# Varying a nanobody against a Scytonema SH3 domain-containing protein

The target was an SH3 domain-containing protein from an unclassified Scytonema, possibly just one domain of it.

Target sequence: MLGCPQYDTWYVFKNHVDIQPETSGSIAEVLVINAPSGLNVREQADTSARELGKIPNGSKVYVYGEGKDNDGLRWIQVKSNNWVASNGWVATEYLKILSVR

Starting nanobody, numbered sequentially like the target: QVQLQESGGGLVQPGGSLRLSCAASGLVDSIAAMGWFRQAPGKEREFVAMIEIIFGRTDYADSVKGRFTISRDNGKNTVYLQMDSLKPEDTAVYYCAAGNTWTSRRRRAEKYDSWGQGTQVTVSS

The predicted pose of the binder on its target:
């Protein structure tokens, strides 16, 4: 009976992935909008920075730290999550606030 | 849904001051920015000021820069517009607005999802 703890719930078995992404210290939960090819997560708050991965349009994620302006865009940090294994930066124009923490 | 209630409008002499308040209620945790717009009789609604709720960054219309100050109440869902050195040209209905999208300092009314009913400011001798 390998794979997941079938009896208990939601948090204990975690869908065979790690436990839920760390949310401690997040400033908001946001929704990715207007990014049909996915929202680039970059190593730096810079449009030329290396792309670490993409968060799909319609995904909910947590954001961290303070906002930063660069390259005519406003940027915010995300931490490792189901789509990107590293901390990185995303442009806030593609984010809709769901809740402020 | 976010509900907005303005207060603080009134009649004041040129050179005087007023402080407007806007209290938000409802789904306030989704608010990314709040702002003030105004509309004089026969004119289009125009941008006055805005503030990002999380980081406190502000923007002002050129016509009010240096005379008006937008601020927010820490931990509460109220923003203020301190209006100093008032001129007859500032006479208008002032509307509070709130939006849930992080804007790139956009001054456009369509970036705001919720609106108050307005409060009258009259600057006249």
């Amino acid at each position: 009976m390998l794979g997941c703890p079938q009896y208990d719930t939601w948090y204990v078995f975690k869908n065979h992935v790690d436990i839920q992404p760390e949310t401690s210290g997040s400033i908001a939960e946001v929704l990715v909008i207007n990014a049909p090819s996915g929202l680039n997560v970059r190593e730096q708050a810079d449009t030329s920075a290396r792309e670490l991965g993409k968060i799909p349009n319609g995904s909910k994620v947590y954001v961290y730290g303070e906002g930063k302006d660069n390259d005519g865009l406003r940027w915010i940090q995300v931490k490792s999550n189901n789509w990107v294994a590293s901390n990185g930066w995303v442009a806030t124009e593609y984010l809709k606030i769901l809740s402020v923490r | 849904q976010v509900q907005l209630q303005e207060s603080g409008g009134g009649l004041v002499q040129p050179g005087g001051s007023l402080r407007l308040s806007c209290a938000a209620s409802g789904l306030v945790d989704s608010i990314a920015a709040m702002g003030w717009f105004r509309q004089a009789p026969g004119k289009e609604r125009e941008f006055v000021a805005m503030i990002e709720i999380i980081f406190g960054r502000t923007d002002y219309a050129d016509s009010v820069k240096g005379r008006f100050t937008i601020s927010r109440d820490n931990g509460k869902n109220t923003v203020y517009l301190q209006m100093d050195s008032l001129k007859p040209e500032d006479t208008a209905v002032y509307y509070c607005a709130a939006g849930n999208t992080w804007t790139s300092r956009r001054r456009r009314a369509e970036k705001y999802d919720s609106w108050g009913q307005g409060t009258q400011v009259t600057v006249s001798s």

The structures and binding outcomes here are all computed predictions, with no affinity measurements behind them.

## S30L

Following S30L in the nanobody's CDR1, the target was predicted to be bound worse than by the parent, the best design so far. Neither sequence could be placed reliably on the target, so contacts offered no explanation.

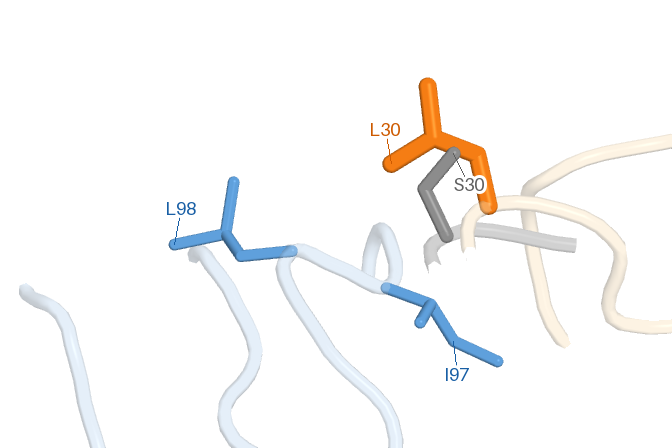
S30L near target I97 and L98, with the old side chain gray, the new one orange and target residues blue. These views use one predicted model apiece and draw its polar contacts as dashes; a bond that most other predictions lack is treated as absent in the text.

## F55L

The predicted effect of F55L, in CDR2, was an improvement in binding. The nanobody now had a credible pose, with L55 against target I27 and E66. Leucine's branched side chain may have fitted there more easily than a rigid phenyl ring. This variant became the parent.

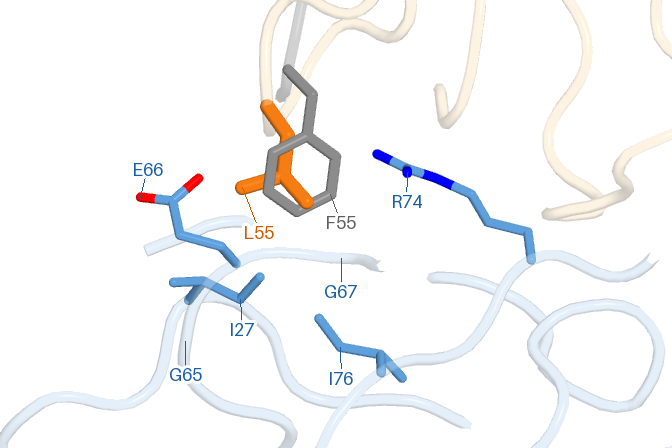
F55L with target I27, E66, R74 and I76.

## W102S

W102S, in CDR3, gave a worse predicted binder. The tryptophan had nestled among target V63, I76, T92, L95 and I97, while its backbone hydrogen-bonded to T92 and E93. Serine could hardly cover that largely hydrophobic patch, which probably explains why the pose became uncertain.

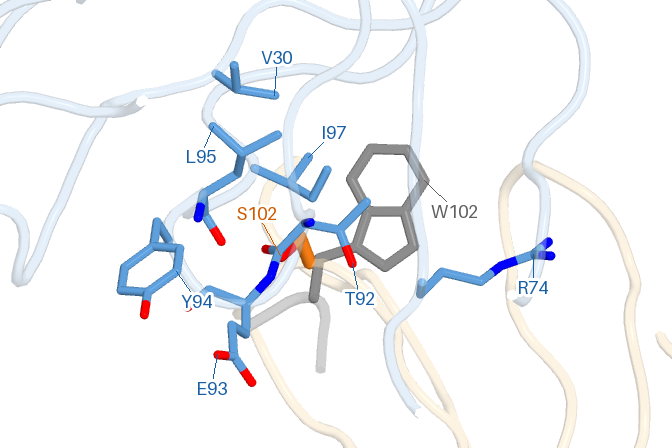
W102S laid onto the parent's pose, near target V30, T92, L95 and I97.

## E52D

Following E52D in CDR2, binding was expected to be weaker than the parent's. E52 had formed a salt bridge with target R74, and the variant had no dependable pose. Aspartate keeps the charge but is one carbon shorter, so reach may have mattered.

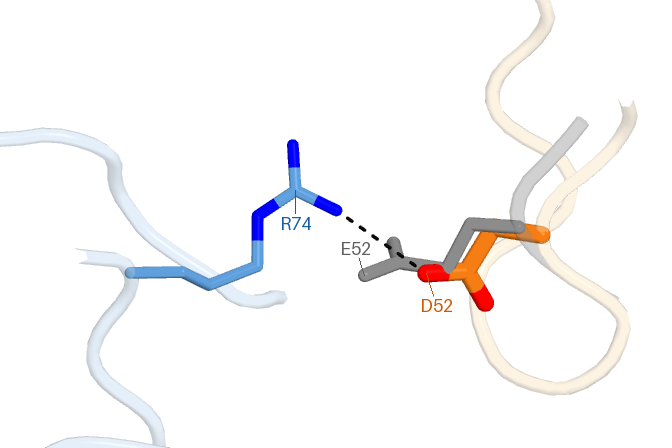
E52D beside target R74.

## N100Y

The computed effect of N100Y, in CDR3, was better binding. N100 had made a backbone-to-backbone hydrogen bond with target I97, whereas Y100 held no consistent contact. Elsewhere, nanobody S30 gained a hydrogen bond to the I97 backbone. The tyrosine's own contacts did not explain the gain, but it was carried forward.

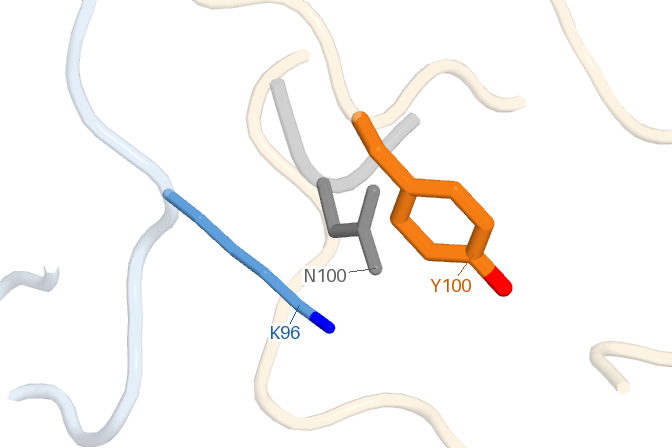
N100Y near target K96.

## L55F

L55F, restoring the original CDR2 residue, made a far worse predicted binder. Leucine's contacts with target I27 and E66 gave way to an unresolved pose. The preference for leucine over phenylalanine thus held with Y100 present too.

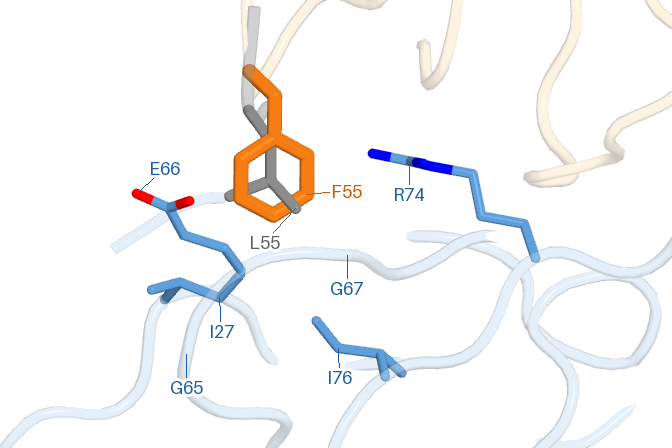
L55F with target I27, E66, R74 and I76.

## I54Q

After I54Q in CDR2, the target was predicted to be bound better than by the parent. Isoleucine had touched target I27 and I97; glutamine touched I27 and V100. Nanobody L55 traded target E66 for I76, W102 traded I76 for V30, and E52 settled against R74, while S30 lost its hydrogen bond.

A polar side chain may have suited this spot by letting its neighbors resettle. This variant became the parent.

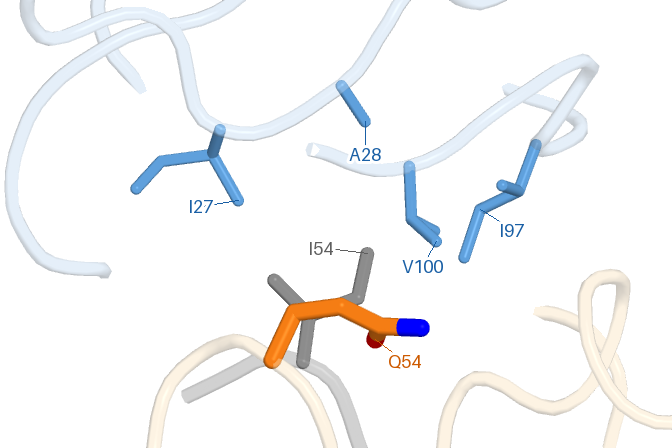
I54Q with target I27, I97 and V100.

## T101I

The modelled effect of T101I, in CDR3, was a large reduction in binding. Threonine had rested against target E93, but isoleucine met I27 and I97 in a different pose. Swapping a hydroxyl for more hydrocarbon may have favored that hydrophobic surface at the expense of the parent's arrangement.

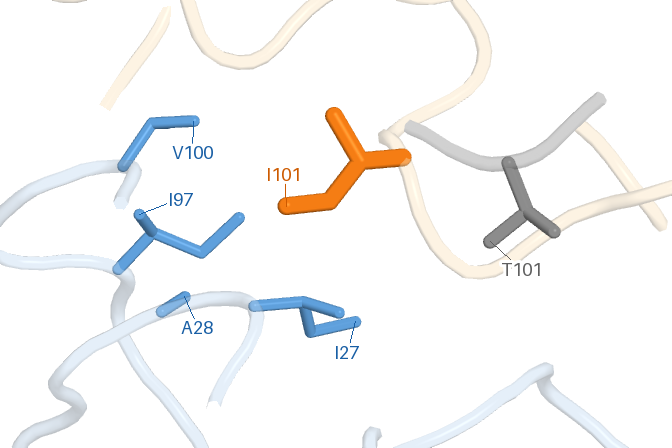
T101I near target I27 and I97, with the parent laid onto the new pose.

## S104R

S104R, also in CDR3, yielded a much poorer predicted binder. Serine had hydrogen-bonded to the backbone of target G72 and leaned on L73. With arginine, no clear pose emerged. A long, positive side chain may have been crowded in this turn or repelled by target R74.

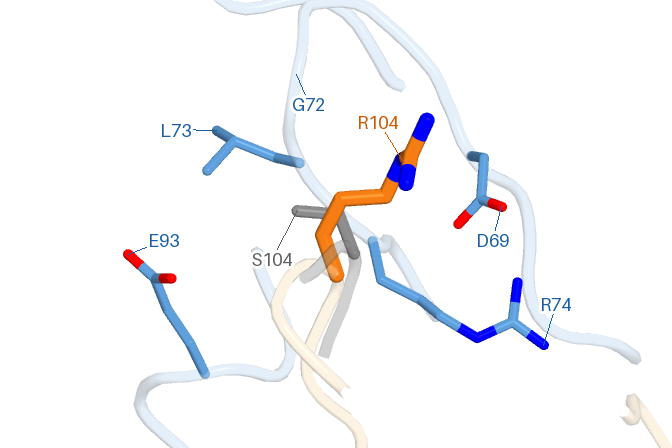
S104R near target G72, L73 and R74.

## D29N

Following D29N in CDR1, the target was expected to be bound about as well as by the parent. Both residues only grazed target I97 and V100, suggesting that the charge mattered little. The parent kept D29.

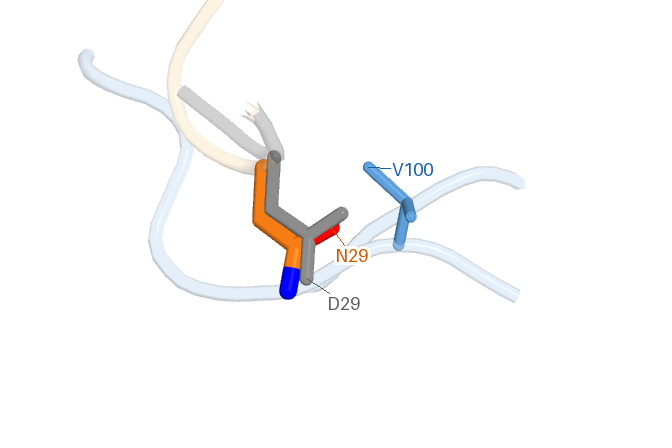
D29N beside target V100.

## L55W and T103Y

The predicted effect of L55W in CDR2 together with T103Y in CDR3 was an improvement. L55 had touched only target I76, whereas W55 spread across I27, E66, G67, R74 and I76. Tryptophan's broad ring can cover both hydrophobic side chains and the carbon stretches of charged ones. Since phenylalanine had fared poorly here, aromaticity alone seemed insufficient.

Y103 lay against target E93, where T103 had made a hydrogen bond. Nanobody D29 and Y100 gained backbone pairings with target V100 and I97, respectively, and Y100 also met K96, while Q54 left I27. Neither replacement was tested alone, so the credit could not be divided. Both entered the parent.

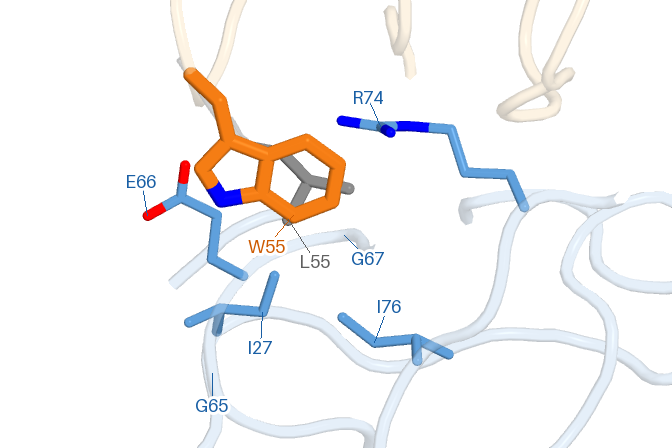
L55W with target I27, E66, G67, R74 and I76.

## R57Y

R57Y, in CDR2, produced a far worse predicted binder. Arginine had formed a salt bridge with target D69 and lain against R74, despite their like charges. Neutral tyrosine could not supply that bridge, a plausible reason why the pose became unreliable.

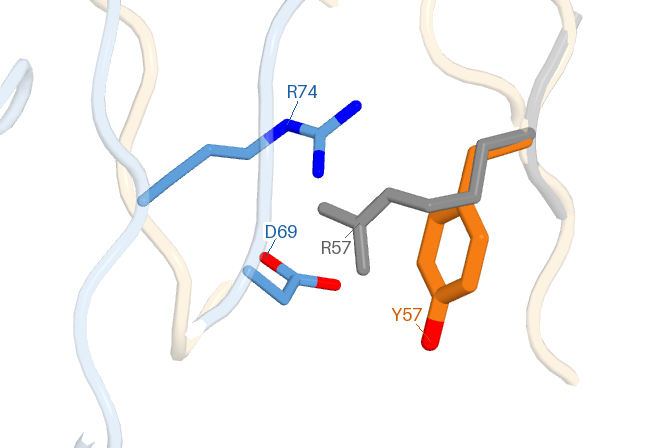
R57Y laid onto the parent's pose, beside target D69 and R74.

## R57Y and Y100N

Following R57Y in CDR2 and Y100N in CDR3, predicted binding was worse than the parent's. Y57 made no lasting contact, so the bridge to target D69 was gone. N100 preserved tyrosine's contact with target K96 and its backbone bond to I97, and nanobody W102 regained target I76.

The drop was smaller than with R57Y alone, suggesting that the best residue at nanobody position 100 depended on its context.

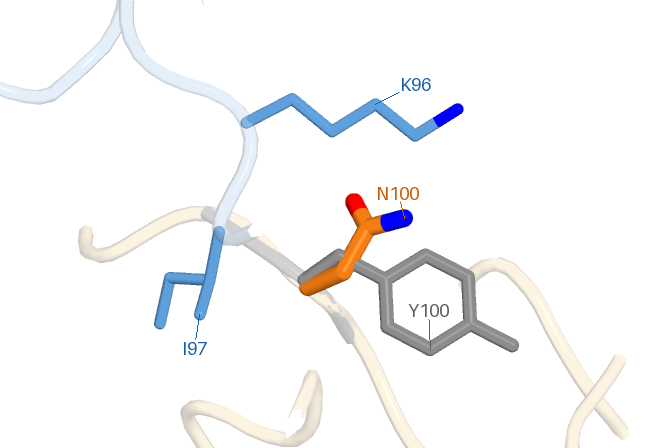
Y100N with target K96 and I97.

## A32K

The computed effect of A32K, in CDR1, was a steep reduction in binding. Alanine had just brushed target I97, and the lysine variant could not be positioned with confidence. There was probably little room for a long, charged side chain beside that hydrophobic surface.

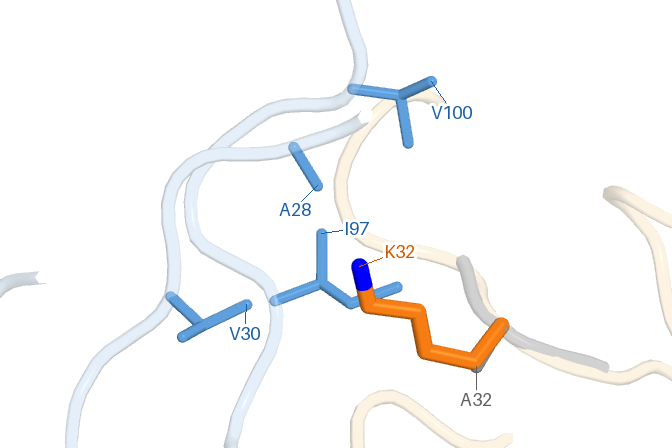
A32K laid onto the parent's pose, near target A28, V30, I97 and V100.

## S30L and W102F

S30L in CDR1 plus W102F in CDR3 made a much worse predicted binder, without a settled pose. S30 had only skimmed target I97 and L98, while W102 had contacted I27, V63, T92 and I97. Phenylalanine may have underfilled that patch, but S30L had also been unfavorable in the starting design, so either could have contributed.

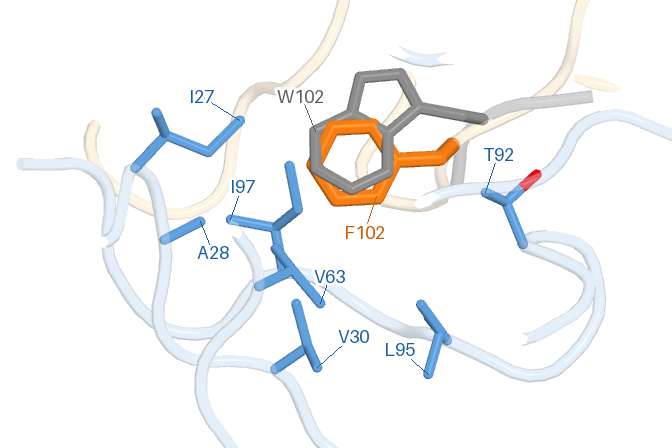
W102F among target I27, V63, T92 and I97.

## T101N and W102I

After T101N and W102I in CDR3, the target was predicted to be bound far worse, and the pose was uncertain. T101 had touched target E93 and hydrogen-bonded to the L95 backbone, next to W102's hydrophobic contacts. Asparagine has a different hydrogen-bonding geometry and isoleucine covers less surface than tryptophan, but their effects could not be separated.

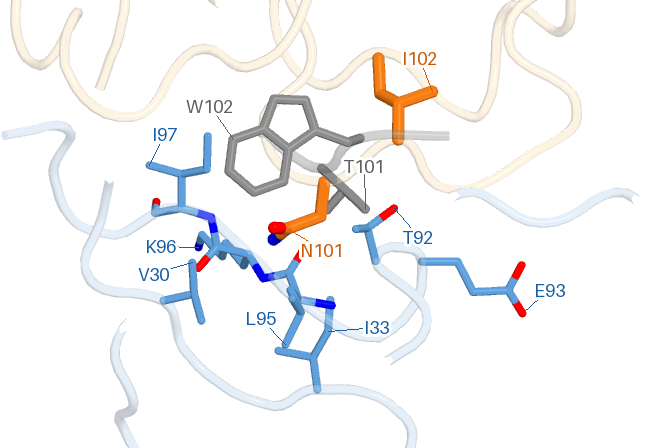
T101N and W102I laid onto the parent's pose, near target T92, E93, L95 and I97.

## W55V

The expected effect of W55V, in CDR2, was a large loss of binding. Tryptophan had stretched from target I27 to R74 and I76, and valine left no convincing pose. It was probably too short to span that surface.

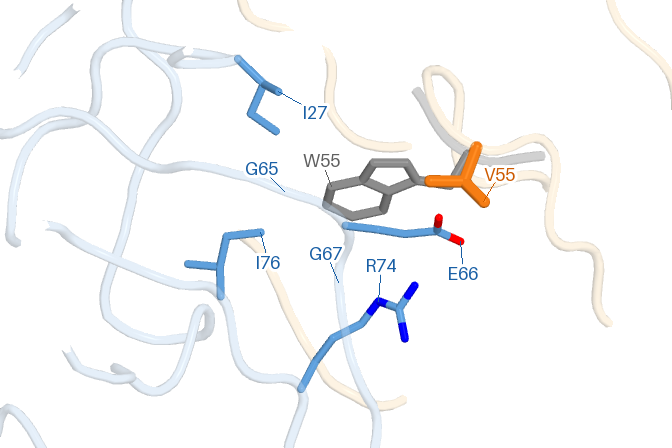
W55V laid onto the parent's pose, with target I27, E66, R74 and I76.

## The resulting design

The best design overall was the L55W and T103Y variant, which differed from the start by I54Q, F55W, N100Y and T103Y. It was predicted to bind far better than the starting nanobody, through a confidently modelled interface.

Final sequence: QVQLQESGGGLVQPGGSLRLSCAASGLVDSIAAMGWFRQAPGKEREFVAMIEIQWGRTDYADSVKGRFTISRDNGKNTVYLQMDSLKPEDTAVYYCAAGYTWYSRRRRAEKYDSWGQGTQVTVSS

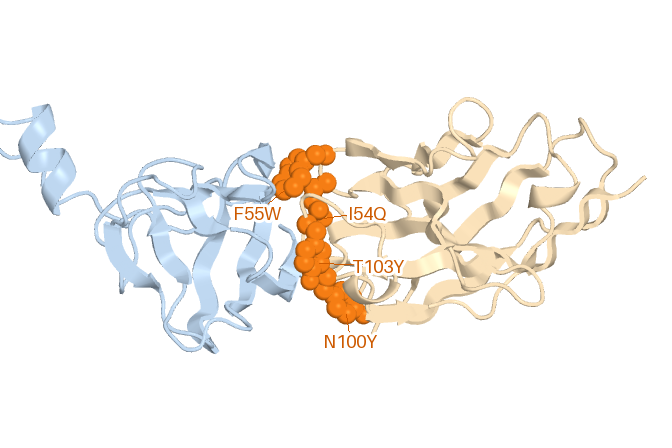
The whole final complex, with the target pale blue, the nanobody pale orange and side chains that differ from the start as orange spheres.

## What this target wants from a binder

The predictions favored two nanobody tryptophans: W102 against target I27, V63, T92 and I97, and W55 across target I27, E66, G67, R74 and I76. Every variant lacking W102 fared worse. At position 55, leucine was workable, while phenylalanine and valine were disfavored.

They also favored complementary charges in CDR2, with a full-length glutamate at 52 reaching target R74 and an arginine at 57 pairing with target D69. Glutamine was preferred to isoleucine at 54.

Backbone hydrogen bonds fastened nanobody D29 to target V100, Y100 to I97 and W102 to T92. Position 29 accepted asparagine, and the advantage of tyrosine at 100 depended on context. Y103, against target E93, was favored only as tested, together with W55.

Finally, the predictions favored keeping nanobody S30, A32, T101 and S104 small. They argued against more hydrophobic replacements at 30 and 101, and against long, positive side chains at 32 and 104.